How do you grip a protein surface where charged and greasy side chains sit side by side? That is the problem posed by this site on a DUF2622 domain-containing protein from Morganellaceae. Its helices and strands mix glutamates, lysines and arginines with leucines and aromatic rings, and a binder has to cover the nonpolar parts without stranding the charges away from water.

The target sequence: MVRYMVRVELHGAESNEYEKLHESMESIGLYKTLLSDTRRPLKLPQGTYQGESNLSAKELCFKVLKVASPLSKGSPSIIACALAGDWEAWLSFADR

The starting binder, an antibody Fv: VH: EVQLVESGGGLVQPGGSLRLSCAASGFTVLDYWIHWVRQAPGKGLEWVARIHPYVAVKRYADSVKGRFTISADTSKNTAYLQMNSLRAEDTAVYYCAKNLGGFEPTGFDVWGQGTLVTVSS VL: DIQMTQSPSSLSASVGDRVTITCRASQDISFYIDNYLAWYQQKPGKAPKLLIYWASTLQSGVPSRFSGSGSGTDFTLTISSLQPEDFATYYCQQFHSLKYTFGQGTKVEIK

Here is the predicted structure of the unmutated complex.
Amino acid sequence: MVRYMVRVELHGAESNEYEKLHESMESIGLYKTLLSDTRRPLKLPQGTYQGESNLSAKELCFKVLKVASPLSKGSPSIIACALAGDWEAWLSFADR
Amino acid sequence: EVQLVESGGGLVQPGGSLRLSCAASGFTVLDYWIHWVRQAPGKGLEWVARIHPYVAVKRYADSVKGRFTISADTSKNTAYLQMNSLRAEDTAVYYCAKNLGGFEPTGFDVWGQGTLVTVSS
Amino acid sequence: DIQMTQSPSSLSASVGDRVTITCRASQDISFYIDNYLAWYQQKPGKAPKLLIYWASTLQSGVPSRFSGSGSGTDFTLTISSLQPEDFATYYCQQFHSLKYTFGQGTKVEIK
């Protein structure tokens, strides 16, 4: 299993399309929230997801393209990045 | 050895509450989907709820949404199901189960022995 | 909501028979090329045991006489040569729209 950070930009989309995107991404094991070291949920920036997958970045990108395309006017923009040990984030709490 | 052990079942009147526990050993609850599945006497299986503590997501079947709350205490390696406003139709054996994979939907590879909840006047 | 219909609801068979159980989803459950469908065996008084996941992947420790096939709406569990220990109720399970749903079950009785 490889840990991934995935960024999706939907074109011509509003908040409703991003809500549907969150559900579609969860269906493939990619999540917009994670638990802080203090046990409070943190939220990733809009269109940003994390998870684990056995797929290569290319394969994961195609899987994401399939679920995001119906929600985008034109082809969505997608980045899938395998996380190495040296990464950091400053995130808002999801429960606010 | 990977194990799940449910506890907290019993007899309760309609409108009452119970809290079920699912104690895990041999793996870390933080890293997996944990499910509750129930089976009414002589009936089939019904999925109830799931939690993934690390990704901070909880999901519920429509039949229990608003009445049941799933939670986890990762320091005790234990998941919980708080059941409120219980009804006769909630009478079942309640199993907890572990998802095979950490993040992706798969089958449930480890199950507890179940704990009986009886809701009756 | 997705409903899962298993067929038959029960069957009787002899040791050595080939047994086929079907599960039909009320709508297509494929997701990209993956089918989130599992099969379980449950014996009386026991918790379910996972046999098959992702429609056709055999769970570790499950005998090779069990196999799964199908995609979209129609799925099949096959027991190639029924053994006395295979007396049980079998459930299919799907994942769609963030929810899990079980079929009604199929009871297999050994003649």

Binder residues are labelled HC for the heavy chain or LC for the light chain, and residues without those labels belong to the target. Numbering runs sequentially along each chain and follows no antibody scheme. A script chooses the changes. All structures here come from modelling, and all effects on binding are predicted from those models, with nothing measured.

## Trial 1: LC F31V

Does LC F31V, in CDR-L1, improve binding, or is it a liability?

Result: It improves predicted binding. LC Phe31 lies against the target's helical residues Ser27, Ile28 and Val67. The smaller valine keeps Ile28 and trades the others for Lys63, so a compact side chain may fit better here. Heavy-chain contacts shift too: HC Glu104 reaches Met1, HC Tyr54 loses its hydrogen bond to Arg3, and HC Ala56 leaves Pro41. The gain may therefore not be purely local. The change is kept.

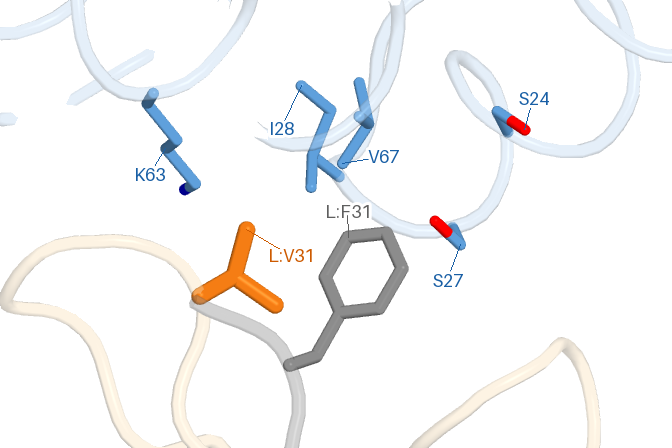
LC F31V beside target Ser27, Ile28, Lys63 and Val67, with the old side chain in gray, the new one in orange and target residues in blue. The close-ups each come from a single predicted structure, whose polar contacts are dashed; the text counts only contacts that most of the models share.

## Trial 2: HC P105N

Would HC P105N, in CDR-H3, make the binder better?

Result: Probably not; predicted binding looks unchanged. HC Pro105 only grazes Ser27, Ile28 and Gly29, while asparagine hydrogen-bonds to the backbone of Glu26 and Ser27. However, HC Glu104 loses a salt bridge to Lys63 and LC Tyr36 comes off Ile28. The gains and losses plausibly cancel, and proline stays.

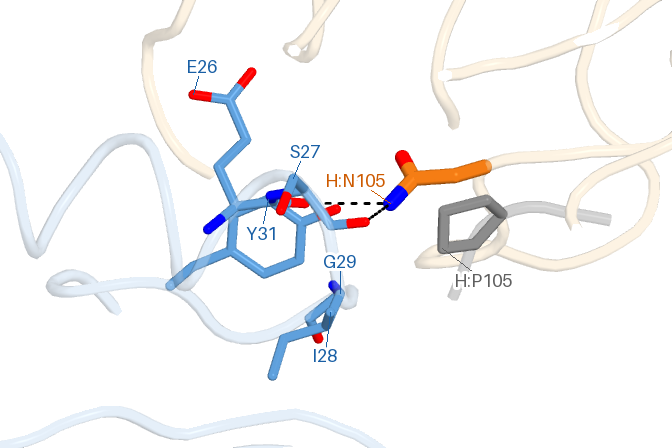
HC P105N with target Glu26, Ser27, Ile28 and Gly29.

## Trial 3: LC Y32V and I33K

What happens to binding when CDR-L1 carries both LC Y32V and LC I33K?

Result: Binding is predicted to deteriorate. LC Tyr32 spreads over Glu59, Phe62 and Lys63 on a target helix, whereas valine meets Lys63 and Lys66. LC Ile33 touches Leu55, but its lysine replacement finds no lasting partner. Other contacts go too, including the salt bridge from HC Glu104 to Lys63. Lost nonpolar packing is a likely cause, though neither change can be blamed alone. Both are dropped.

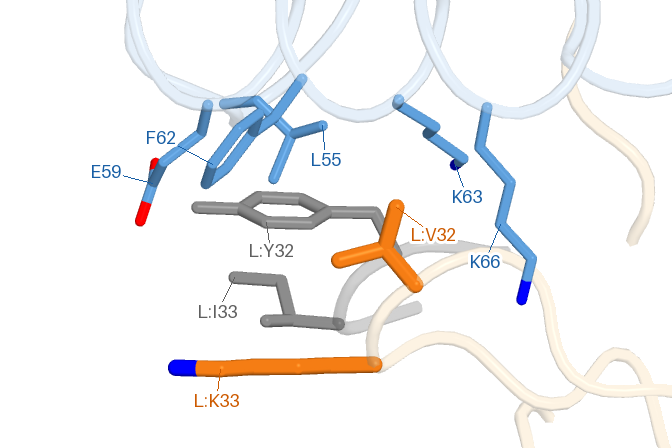
LC Y32V and I33K with target Leu55, Glu59, Phe62, Lys63 and Lys66.

## Trial 4: LC D34E and L98F

Do LC D34E and LC L98F improve complementarity with the target?

Result: No, predicted binding becomes far worse. In CDR-L1, LC Asp34 forms a salt bridge with Lys63 and touches Leu55. In CDR-L3, LC Leu98 rests on Glu23, Glu26 and Ser27. Both replacements are larger and might crowd the interface, but the variant cannot be placed reliably on the target, so there are no new contacts to explain the drop. Neither is kept.

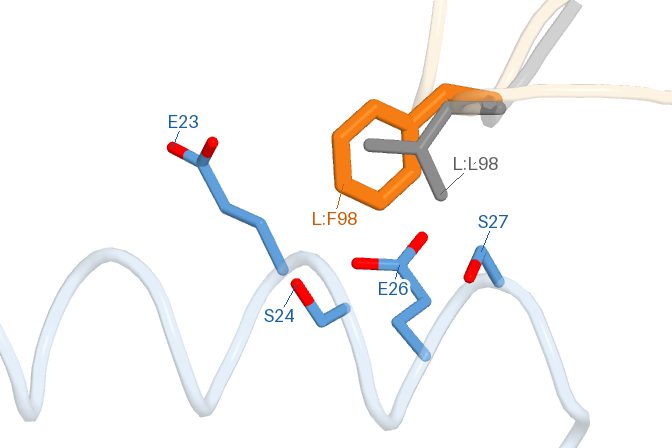
LC L98F with target Glu23, Ser24, Glu26 and Ser27.

## Trial 5: HC F103M

Should HC F103M, in CDR-H3, be considered a downgrade from the best design so far?

Result: No, it is a predicted upgrade. HC Phe103 sits against Tyr31 and Glu52, with a backbone hydrogen bond to Tyr31. Methionine preserves all this, adds a backbone hydrogen bond to Glu52 and extends the packing to Gln50 and Gly51. Its flexible chain probably follows this strand better than a rigid ring does. HC Tyr54 also regains Arg3, and HC Ala56 regains Pro41. Methionine is carried forward.

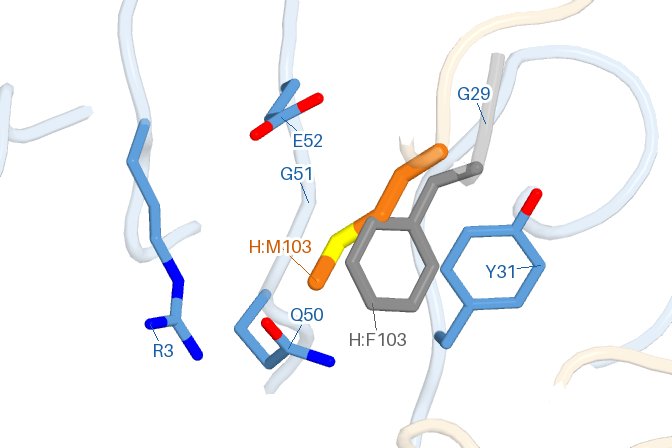
HC F103M with target Tyr31, Gln50, Gly51 and Glu52.

## Trial 6: LC K99T

Does LC K99T, in CDR-L3, hurt binding?

Result: No, it is predicted to help. Neither side chain makes steady contact with the target, so the effect is presumably indirect. HC Pro105 now meets Gly29 and LC Tyr36 meets Lys63, while LC Phe95 and LC Leu98 leave Ser27. These exchanges do not clearly explain the gain. Threonine is kept.

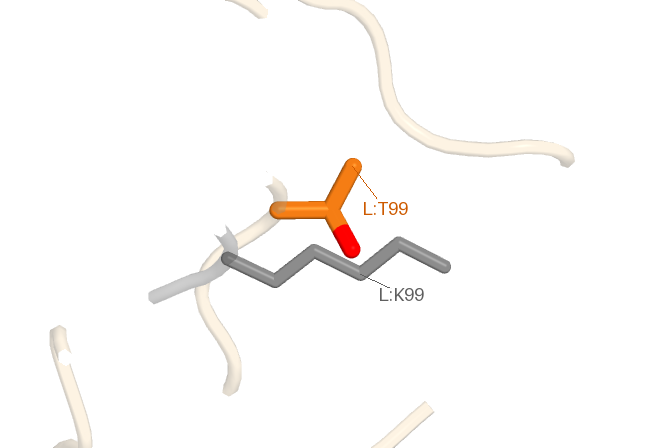
LC K99T, with no target residue near enough to be drawn.

## Trial 7: HC R59L

Is HC R59L, in CDR-H2, an improvement or a liability?

Result: It is a predicted liability. HC Arg59 forms a salt bridge with Glu26 on a target helix. Leucine is shorter and uncharged, and has no stable contact with the target. Since no other contact changes, the missing charge pair is the likely cause. Arginine stays.

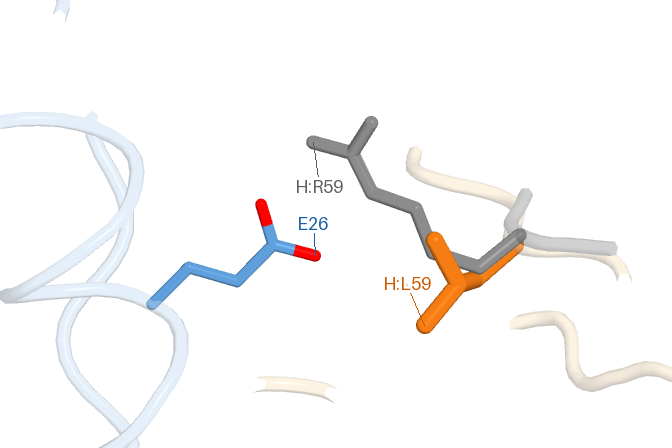
HC R59L with target Glu26.

## Trial 8: HC V55I

Would HC V55I, in CDR-H2, make the binder better?

Result: Probably not; it looks worse in the model. Valine and isoleucine both lean on Tyr31 and make a backbone hydrogen bond to Thr33. The losses come elsewhere, as HC Met103 stops packing against Tyr31 and LC Tyr36 parts from Lys63. The extra carbon may disturb the fit around the target's tyrosine while adding nothing itself. Valine stays.

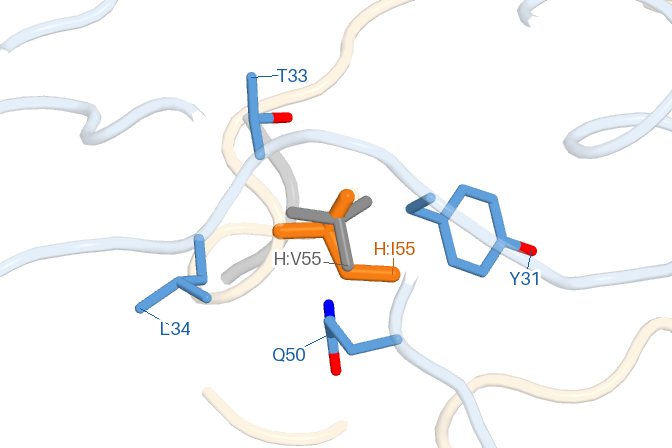
HC V55I with target Tyr31, Thr33, Leu34 and Gln50.

## Trial 9: LC L98N

What happens to binding when the binder carries LC L98N?

Result: Binding is expected to weaken. LC Leu98 lies across Glu23 and Glu26. Asparagine hydrogen-bonds to the backbone of Glu23 and Ser27 and touches Glu26 and Ser27, but HC Pro105 loses Gly29 and LC Tyr36 loses Lys63. An amide must give up water to make such bonds, and here they may not repay that cost and the lost packing. The change is dropped.

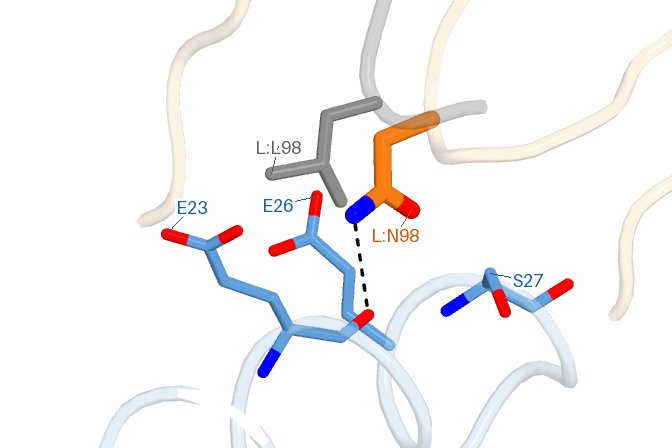
LC L98N with target Glu23, Glu26 and Ser27.

## Trial 10: LC W54S

Does LC W54S, in CDR-L2, improve the fit at the interface?

Result: No, predicted binding worsens sharply. LC Trp54 rests against Asn54 in a target loop, and serine holds no contact there. HC Glu104 also loses its packing with Ser53 and its hydrogen bond to the Asn54 backbone, and HC Pro105 leaves Gly29. Renewed CDR-L3 contacts with Ser27 do not compensate. The large ring may help position CDR-H3 as well as touching the target. Tryptophan stays.

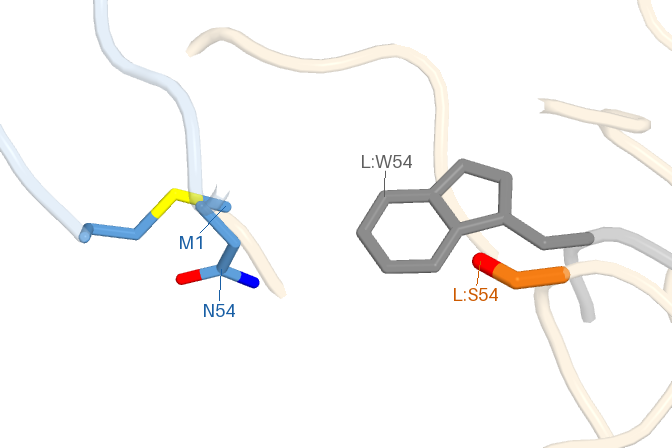
LC W54S with target Met1 and Asn54.

## Trial 11: LC L98Q

Is LC L98Q a downgrade from the best design so far?

Result: Yes, the model predicts a large one. Glutamine keeps the leucine's contact with Glu26 but loses Glu23, and forms no hydrogen bond to the target in return. LC Tyr36 again loses Lys63. Both amides fare worse than leucine, which suggests that this spot favors nonpolar packing, perhaps against the carbon stems of the glutamates. Leucine is retained.

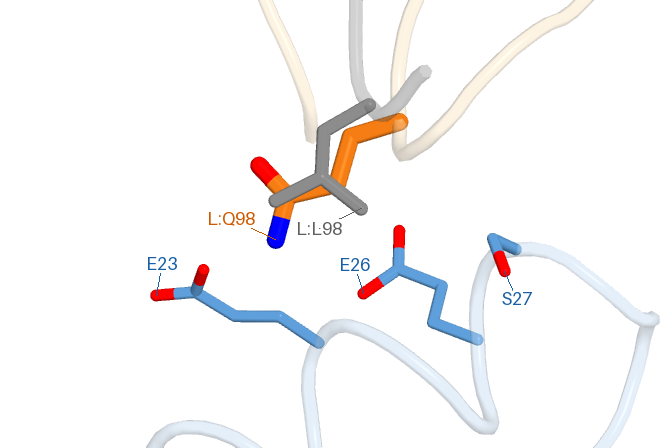
LC L98Q with target Glu23, Glu26 and Ser27.

## Trial 12: HC F108M

Does HC F108M, in CDR-H3, hurt binding?

Result: No, predicted binding is essentially unchanged. Neither residue engages the target steadily, and the other contacts hold. Exchanging these hydrophobic side chains seems tolerable but offers no advantage, so phenylalanine stays.

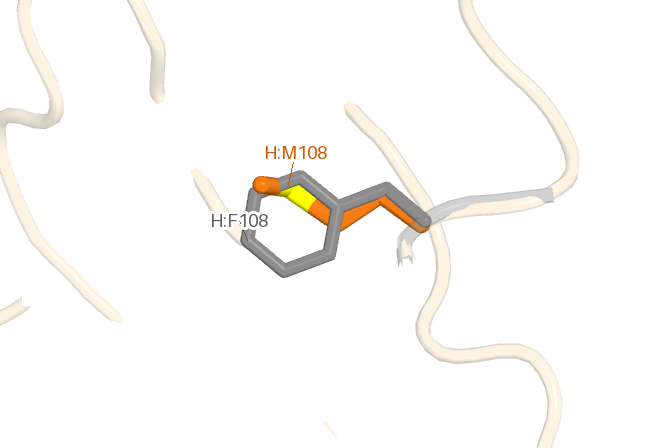
HC F108M, with no target residue close enough to show.

## Trial 13: HC A56V and LC H96L

Do HC A56V and LC H96L together improve binding, or are they a liability?

Result: They improve predicted binding. In CDR-H2, HC Ala56 touches only Pro41, while valine also reaches Leu34 and Leu35, a good chemical match for this nonpolar patch of strand. In CDR-L3, LC His96 merely brushes Ser27, while leucine makes a backbone hydrogen bond with it. HC Glu104 gives up Ser53 and Asn54. Either change or both could supply the gain, and both are carried forward.

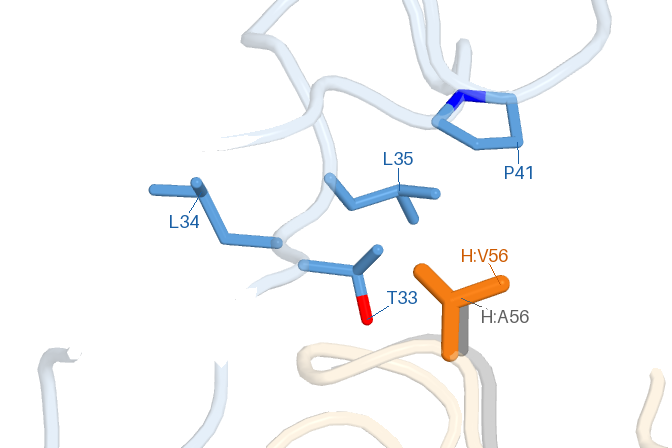
HC A56V with target Thr33, Leu34, Leu35 and Pro41.

## Trial 14: HC M103R

Would HC M103R make the binder better?

Result: Probably not; computed binding looks worse. Arginine keeps the backbone hydrogen bonds to Tyr31 and Glu52, and adds a salt bridge to Glu52 and a hydrogen bond to Gln50. But it loses methionine's packing on Gly51 and brings a positive charge close to the target's Arg3. Repulsion and the cost of shedding water may outweigh the new bonds. Methionine stays.

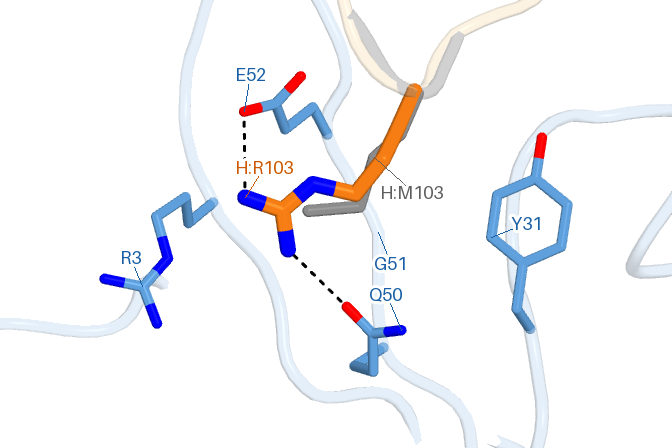
HC M103R with target Arg3, Tyr31, Gln50, Gly51 and Glu52.

## Trial 15: HC V56E

What happens to binding with HC V56E?

Result: It is predicted to deteriorate. Glutamate still touches Leu35 and Pro41 but loses valine's contact with Leu34. It also puts a carboxylate against nonpolar residues with no salt bridge to offset it, which is probably unfavorable. Valine is retained.

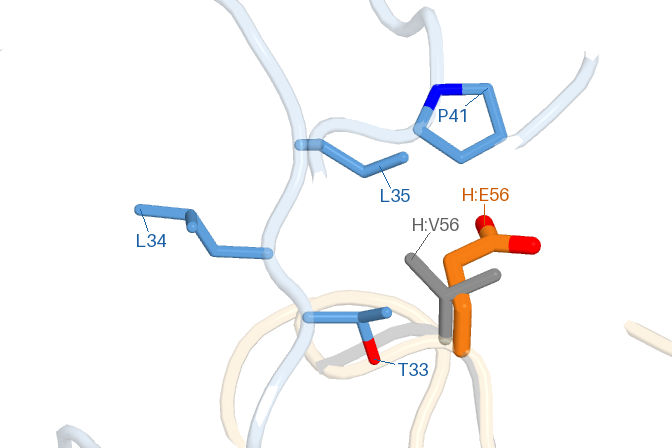
HC V56E with target Leu34, Leu35 and Pro41.

## Trial 16: LC L96T

Does LC L96T improve complementarity with the target?

Result: No, modelled binding worsens. The backbone hydrogen bond between LC Leu96 and Ser27 gives way to a glancing contact, although HC Glu104 recovers its bond to the Asn54 backbone. Threonine branches close to the main chain and may alter how the loop meets the helix. Leucine stays.

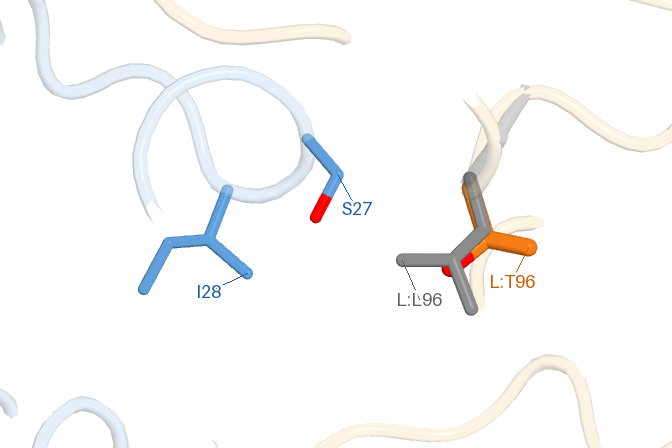
LC L96T with target Ser27 and Ile28.

## What this target wants

The best design overall comes from trial 13 and carries HC A56V, HC F103M, LC F31V, LC H96L and LC K99T. It is predicted to bind far better than the starting design, and its interface is modelled with confidence.

Its sequence: VH: EVQLVESGGGLVQPGGSLRLSCAASGFTVLDYWIHWVRQAPGKGLEWVARIHPYVVVKRYADSVKGRFTISADTSKNTAYLQMNSLRAEDTAVYYCAKNLGGMEPTGFDVWGQGTLVTVSS VL: DIQMTQSPSSLSASVGDRVTITCRASQDISVYIDNYLAWYQQKPGKAPKLLIYWASTLQSGVPSRFSGSGSGTDFTLTISSLQPEDFATYYCQQFLSLTYTFGQGTKVEIK

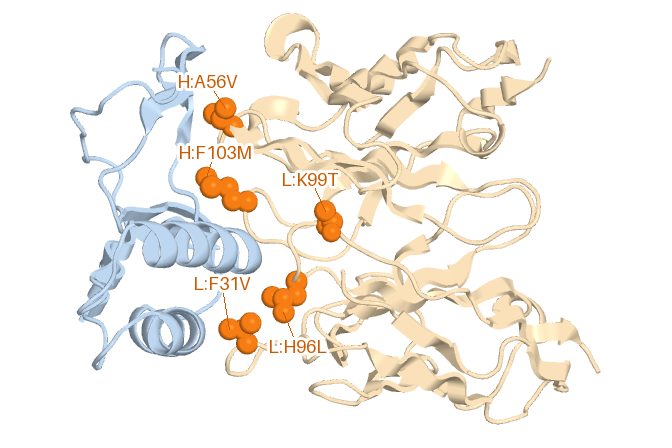
The whole final complex, with the target in pale blue, the binder in pale orange and side chains that differ from the start as orange spheres.

Around the target's strands and Tyr31, the predictions favor closely fitted, uncharged side chains. HC Trp33, HC Val55 and the flexible HC Met103 gather at Tyr31, with the methionine extending to Gly51 and Glu52. HC Tyr54 and HC Val56 cover Leu34 and Leu35, and the tyrosine also hydrogen-bonds to Arg3.

On the helices, they favor paired charges surrounded by packing. HC Arg50 and HC Arg59 pair with Glu26, and LC Leu98 lies over Glu23 and Glu26. LC Asp34 pairs with Lys63 amid the compact LC Val31 and the aromatic LC Tyr32 and LC Tyr36. Of these charged binder residues, only HC Arg59 is tested alone. The models also prefer leucine to threonine at LC 96, threonine to lysine at LC 99 and tryptophan to serine at LC 54, although the latter two positions have no steady target contact in the final complex.

The predictions argue against charges at HC 56 and HC 103, amides at LC 98, extra bulk at HC 55, and giving up the charge of HC Arg59 or the ring of LC Trp54. At this site, they do not favor new hydrogen bonds or salt bridges won by putting a polar side chain in place of a well-fitted nonpolar one.